Target, the exodeoxyribonuclease 7 small subunit from Lactobacillales: MAKKTLKFEEAMSALEQIVRQLESGNVPLDEALDKFKEGMELSQFCNETLTKAEETVRAMITVNAEGKEA

Starting design, a 94-residue minibinder: SRAELRAAIARFKAAVRKLLDEGGFSPAERAIILKKAKLPILLMRLRFQVVKVGEFLAEAKRKYGAAMSPAERKRLDEMLQIIEDVLDQMERNQ

Backbone model:
């Protein structure tokens, strides 16, 4: 958790920095395209991590809902 | 548009808030959900920038493509391909 949390937090922070830089409007076109690709790579990593965590949480929620839904 | 982006973000935040209020999650689960909810918001903001640049490039190709050198057109087409690839990835992750 701690090691995965550090990688995830770093990837999220890097993605946010990319987004903020792009939103500033000060990024040259070629650099913006590189940042789009970097942003998607970071997003894919983050999404994979979230998918694993969501499967765990979904299993907990589904079991509780099915047990209580009756 | 930027107004539509802000509205979409606000609706997503409201949906996350409702989920947390109704879901019966532990404090640790709530913290994880909130932290992870940031990713879709960042992706909406990123997508807006990708679309904006893509529209600029597509317009430039339509208006000036015939007057561009072969090298400039090739570069423009390569840039448009990057945009399309990124948008396709975003659609698959949505």
């Amino acid at each position: 958790m701690a090691k995965k949390t550090l990688k995830f937090e770093e990837a999220m922070s890097a993605l946010e920095q990319i987004v903020r830089q792009l939103e500033s409007g000060n990024v040259p076109l070629d650099e913006a395209l590189d940042k789009f690709k970097e942003g998607m790579e970071l997003s894919q990593f983050c999404n994979e991590t979230l998918t694993k965590a969501e499967e765990t949480v979904r299993a907990m929620i589904t079991v509780n809902a099915e047990g209580k839904e009756a | 548009s930027r107004a539509e982006l802000r509205a979409a973000i606000a609706r997503f935040k409201a949906a996350v808030r409702k989920l947390l209020d109704e879901g019966g999650f532990s404090p640790a689960e709530r913290a994880i959900i909130l932290k992870k909810a940031k990713l879709p918001i960042l992706l909406m903001r990123l997508r807006f920038q990708v679309v904006k640049v893509g529209e600029f490039l597509a317009e430039a190709k339509r208006k000036y493509g015939a007057a561009m050198s072969p090298a400039e057109r090739k570069r423009l087409d390569e840039m448009l391909q990057i945009i399309e690839d990124v948008l396709d990835q975003m659609e698959r992750n949505q």

The site was a largely hydrophobic stretch of the target's helices, including M12, L15, V19, L22, L29, L33, F36, M40 and L50, bordered by acidic residues such as E9, E16, E23 and D30. The binder's second helix lay along it, presenting L39, L42, L43, L46, V50, V53 and L57. Its third helix covered target L33, F36 and M40. All structures and outcomes described here were computed, and none was measured in a laboratory.

## Variant 1: Helices 2 and 3

E29Y/L46Y/L57W/N93S was predicted to bind much worse than the starting design, which remained the incumbent. Binder L46 had rested against target V19 and G39, and L57 against target L29, while the other two positions had made little or no contact. The variant could not be placed reliably on the target. Large aromatic rings may have overfilled spaces that suited leucine, but no single replacement could be blamed.

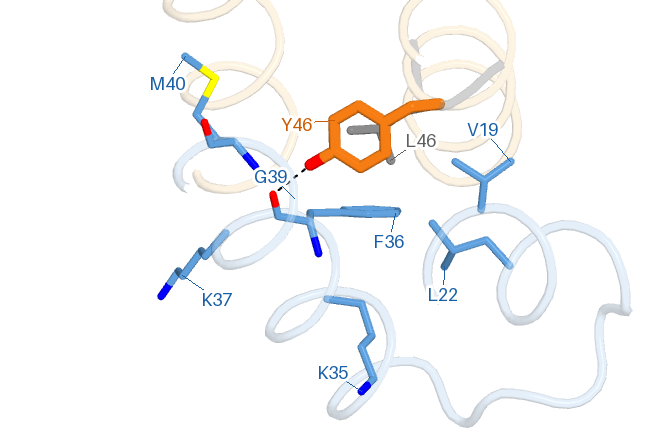
Binder L46Y, with the old side chain in gray, the new one in orange and target residues, including V19, F36 and G39, in blue. Each close-up shows one of several predicted models, with close polar atoms joined by dashes; the text goes by what most predictions agree on, which may be fewer bonds.

## Variant 2: Position 42

With L42P, predicted binding was much weaker. Binder L42, in the middle of helix 2, had sat against target L15 and E16, and the variant had no dependable bound arrangement. Proline lacks both leucine's reach and the backbone NH needed for a helical hydrogen bond, so it probably removed a contact and distorted the main binding helix as well.

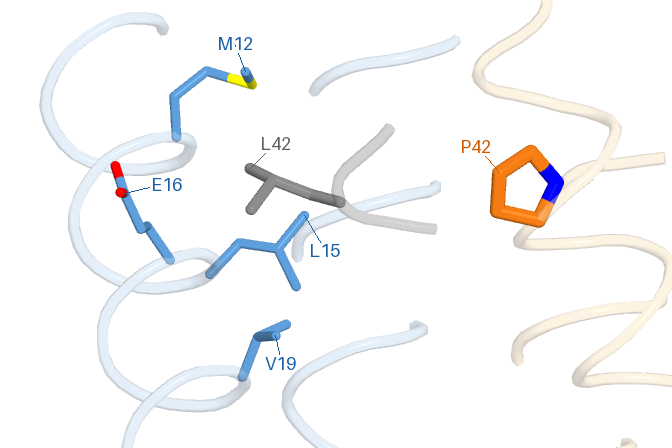
Binder L42P, overlaid on the earlier design's pose, near target M12, L15, E16 and V19.

## Variant 3: Positions 28, 31 and 49

A28E/A31E/Q49I was predicted to bind better and became the incumbent. Binder I49 kept the glutamine's contacts with target L22 and E23 and added F36. Binder L46 also gained target F36, although binder L39 lost target L50. Positions 28 and 31 had no consistent contact before or after. Fuller hydrophobic cover of the target's phenylalanine was the likeliest explanation, though Q49I was not tested alone.

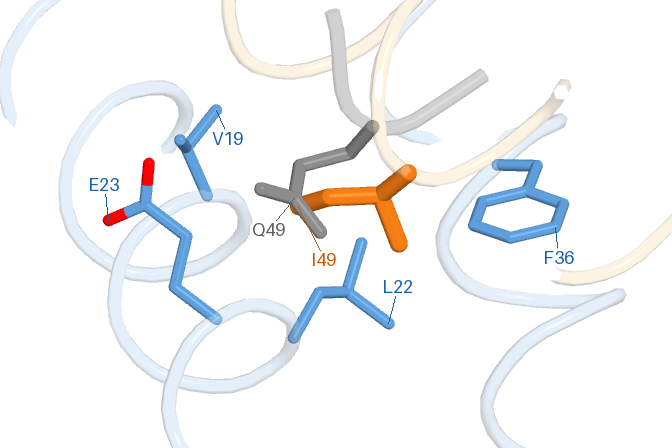
Binder Q49I among target V19, L22, E23 and F36.

## Variant 4: Position 32

I32L left predicted binding about the same, and the incumbent stayed. Early in helix 2, the binder's isoleucine had touched target V57, whereas leucine touched A53, one helical turn away. Trading one small hydrophobic contact for another appeared to be an even exchange.

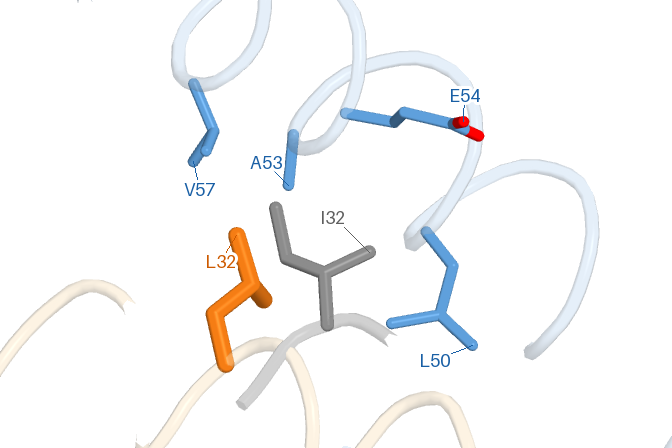
Binder I32L beside target L50, A53, E54 and V57.

## Variant 5: Positions 36, 43 and 46

Predicted binding was far weaker for K36N/L43K/L46K. In the incumbent, binder K36 had leaned on target L50 and formed a salt bridge with E54. Binder L43 had met target S43, and binder L46 target F36 and G39. No trustworthy complex emerged for the variant. Burying two lysines against this uncharged surface would be costly and was a plausible cause, although the effect of K36N could not be separated out.

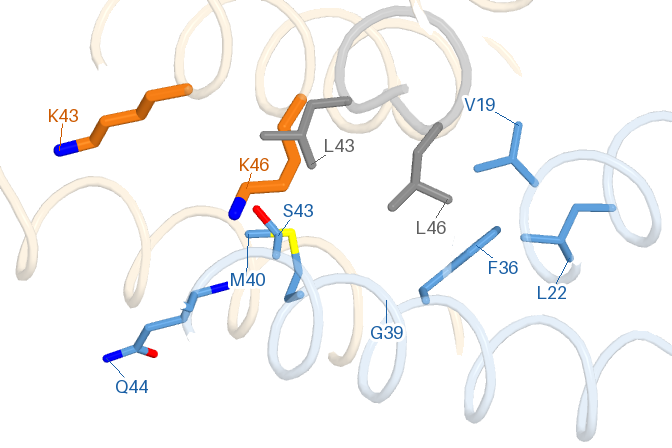
Binder L43K and L46K, overlaid on the earlier design's pose, with target residues including F36, G39, M40 and S43.

## Variant 6: Positions 32, 36 and 50

I32L/K36L/V50L was predicted to bind far worse than the incumbent. Binder position 32 lost its hold on target V57. Binder L36 touched target F8 and L50 but gave up the salt bridge to E54. The leucine at binder position 50 still met target F36, yet binder L43, I82 and I83 lost target S43, L33 and F36, respectively.

Since I32L alone had been neutral, suspicion fell on the other replacements or the combination. One possibility was that the larger residue at position 50 propped the binder away from the target.

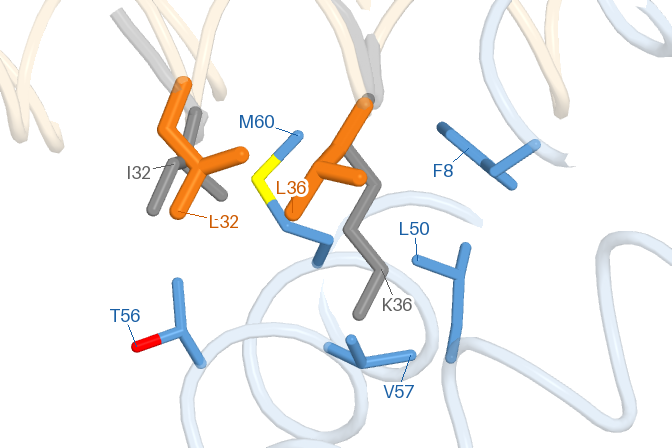
Binder K36L and I32L, with the old binder overlaid on the new pose, near target F8, L50, V57 and M60.

## Variant 7: Positions 15, 28 and 31

A15D/E28A/E31K made no appreciable difference to predicted binding and was not kept. None of these binder positions, one in helix 1 and two in helix 2, engaged the target consistently in either form. Both glutamates from variant 3 could apparently be removed without cost, which strengthened the case for Q49I as the source of that gain.

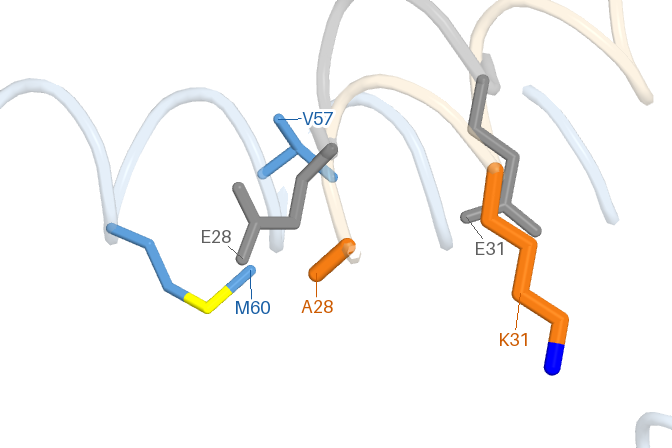
Binder E28A and E31K, with target V57 and M60.

## Variant 8: Positions 43, 57 and 82

For L43F/L57F/I82V, predicted binding was much weaker. The binder shifted on the target, and its F43 met target M40 where leucine had met S43. Binder F57 stayed on target L29, while the shorter V82 in helix 3 kept target K37 but lost L33. Binder L46 also came off target F36, and binder V86 exchanged target M40 for K37. Adding bulk to one helix while trimming the other may have upset how the pair sat on the site.

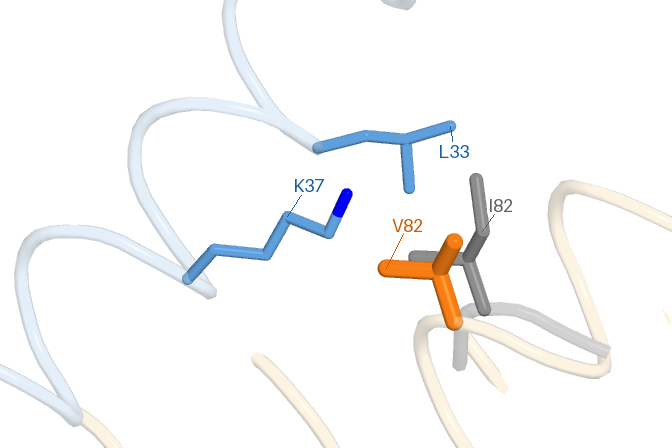
Binder I82V next to target L33 and K37.

## Variant 9: Positions 35, 36, 52 and 60

K35Q/K36R/K52E/A60K gave stronger predicted binding, and all four replacements were carried forward. Binder K35 had contacted target F8 and paired with E9, whereas Q35 only grazed target M12. Binder R36 kept target L50 but, in this structure, lacked the lysine's salt bridge to E54. Positions 52 and 60 made no lasting contact. These changes were mostly losses and did not explain the gain.

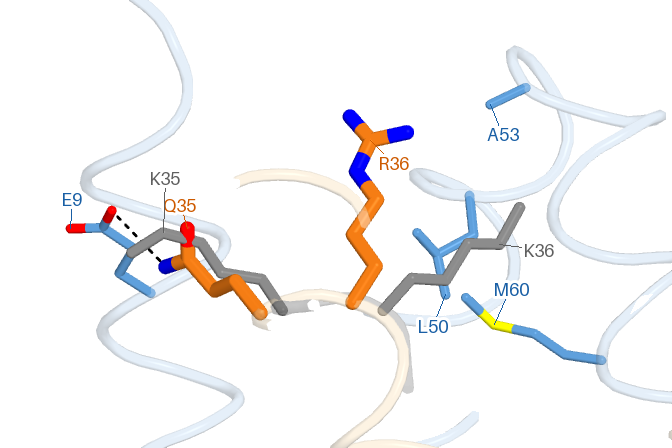
Binder K36R and K35Q, with the old binder overlaid on the new pose, near target E9, L50, A53 and M60.

## Variant 10: Position 40

P40K was predicted to bind better and took over as the incumbent. Neither residue held a contact with the target, but the preceding part of helix 2 gained some: binder E29 with target V57, binder I32 with target A53, and binder Q35 with target F8. Removing a proline from within the helix probably let that stretch settle against the target. Whether lysine itself mattered was not tested.

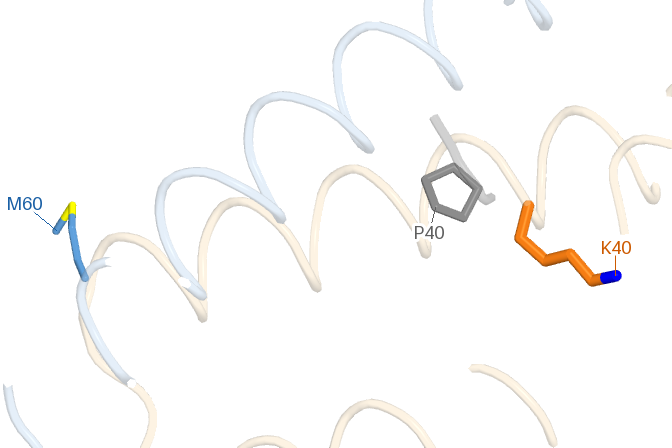
Binder P40K, with target M60.

## Variant 11: Position 45

Predicted binding was essentially unchanged by R45H, so arginine stayed. Binder R45 had lain against target V19 and formed a salt bridge with E23, but it was also close to the target's positively charged R20. Histidine kept only the V19 contact. Losing an attraction and a repulsion together may have roughly cancelled out.

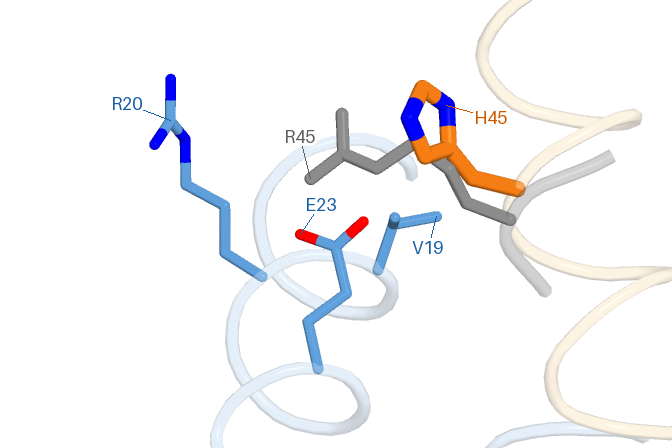
Binder R45H facing target V19, R20 and E23.

## Variant 12: Position 49

I49V was predicted to bind about as well as the incumbent and was not adopted. Although one carbon smaller, the binder's valine reached the same target residues, L22, E23 and F36. Either branched hydrophobic side chain seemed able to supply the F36 contact that the original glutamine had lacked.

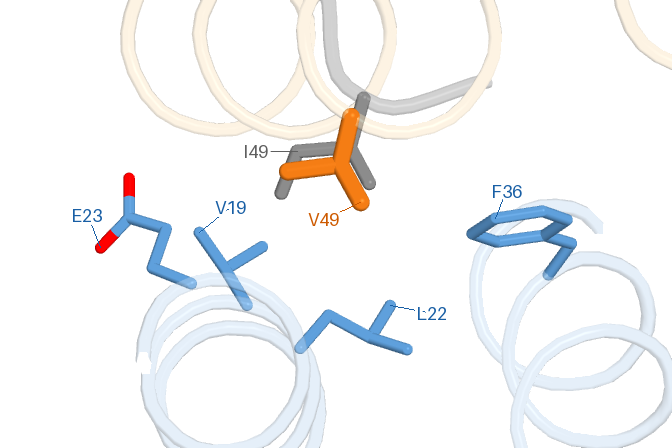
Binder I49V among target V19, L22, E23 and F36.

## Variant 13: Position 38

With K38R, predicted binding stayed level, and lysine was retained. Both binder side chains touched target M12 and paired with E16, and arginine added a salt bridge to target E9. The extra pair brought no evident benefit, perhaps because water competes well for charges at the edge of an interface.

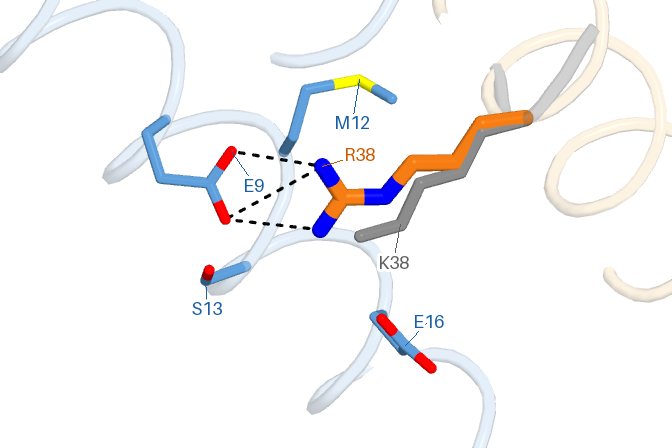
Binder K38R near target E9, M12, S13 and E16.

## Variant 14: Positions 32, 53 and 93

I32A/V53A/N93M was predicted to bind much like the incumbent, which stayed in place. Binder A32 only brushed target E54 and V57, where isoleucine had covered both along with A53. The alanine at binder position 53 still reached target F36. At the end of helix 3, binder M93 lay against target S43, Q44 and N47, replacing the asparagine's glancing contacts, while binder L39 and L43 lost target S43. Gains and losses may have offset each other.

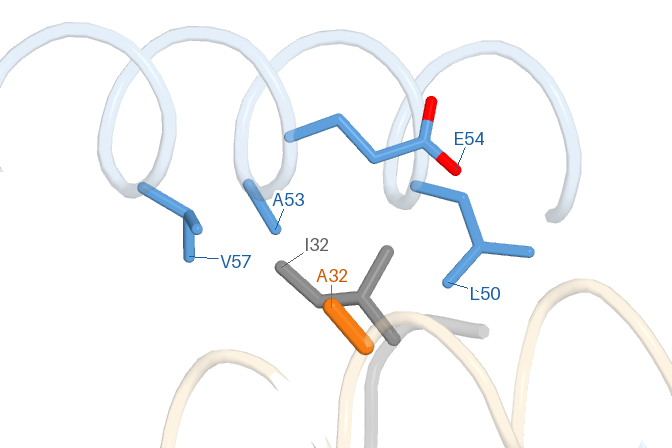
Binder I32A beside target L50, A53, E54 and V57.

## Variant 15: Position 36

R36Q had little effect on predicted binding and was set aside. In the incumbent's structure, binder R36 formed hydrogen bonds to target N47 and T51, paired with E54 and rested on L50. Glutamine kept only the L50 contact, suggesting that the polar network contributed little. This also made the lost salt bridge an unlikely sole cause of the drop in variant 6.

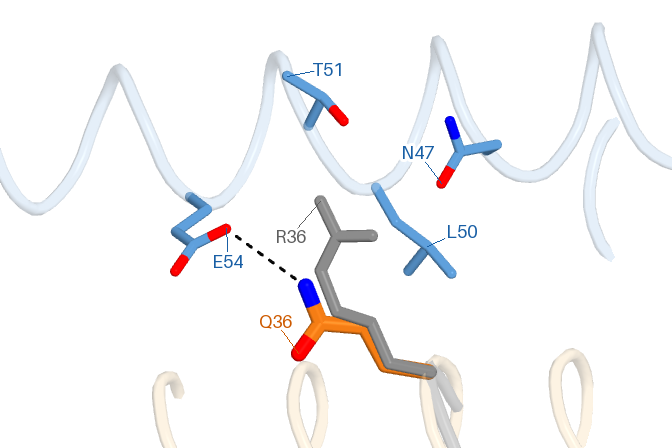
Binder R36Q with target N47, L50, T51 and E54.

## Variant 16: A loop and helix 2

G24N/R36K/K38E/F56G left predicted binding about where it was, and the incumbent stood. Binder K36 kept target L50 and the E54 salt bridge, without arginine's hydrogen bonds. Binder E38 still touched target M12 but now placed a negative charge beside E16. Loop position 24 and helix position 56 had no regular contact. Together with K38R, this suggested that charge at position 38 mattered little, though the accompanying replacements could have masked a cost.

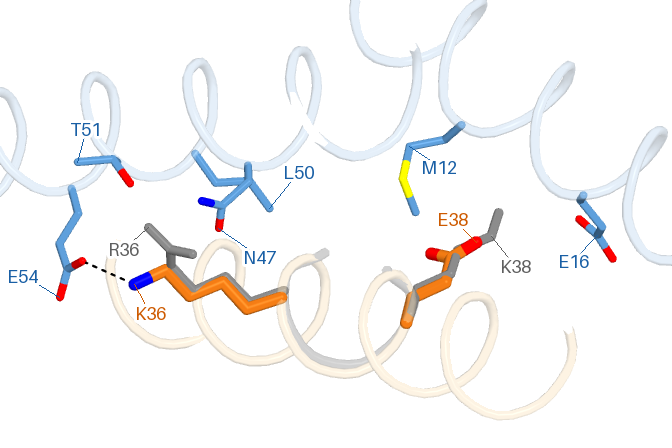
Binder R36K and K38E, with target residues including M12, E16, L50 and E54.

## What the predictions favored

The best design was variant 10, which carried A28E/A31E/K35Q/K36R/P40K/Q49I/K52E/A60K and was predicted to bind far better than the start, with a confidently modelled interface.

Its sequence: SRAELRAAIARFKAAVRKLLDEGGFSPEEREIILQRAKLKILLMRLRFIVVEVGEFLAEKKRKYGAAMSPAERKRLDEMLQIIEDVLDQMERNQ

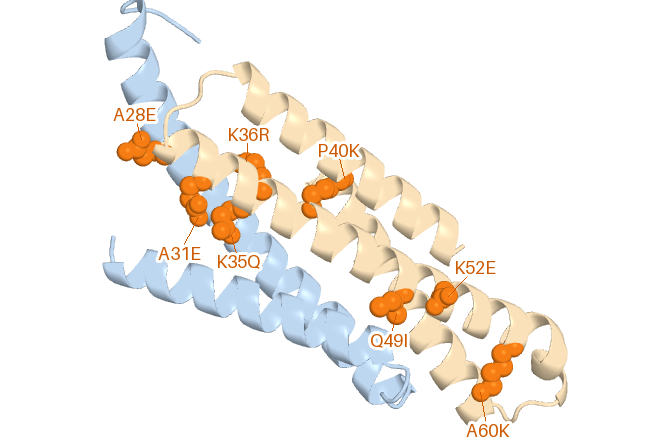
The whole final complex, with the target in pale blue, the binder in pale orange and side chains that differ from the start as orange spheres.

The predictions favored two helices presenting medium-sized aliphatic side chains to the target's hydrophobic face. Binder L46, I49, V50, V53, I83 and V86 surrounded target F36, with isoleucine and valine serving about equally at position 49. Binder L39, L42 and L43 covered target M12, L15 and S43, while binder L57, M79, I82 and M90 covered target L29, L33 and M40. Several of these positions were never varied, so their roles rested on modelled contacts alone.

An unbroken second helix also appeared to be preferred, since adding a proline at binder position 42 greatly weakened predicted binding and replacing the one at 40 strengthened it. The rim was more forgiving: binder positions 36, 38 and 45 accepted other polar or charged residues that kept contact with target L50, M12 and V19, respectively, and an added salt bridge brought no clear gain.

The predictions argued against proline within helix 2 and, on the less certain evidence of combined replacements, against lysine at binder positions 43 and 46, aromatic rings at 43, 46 and 57, a larger residue at 50 and a smaller one at 82.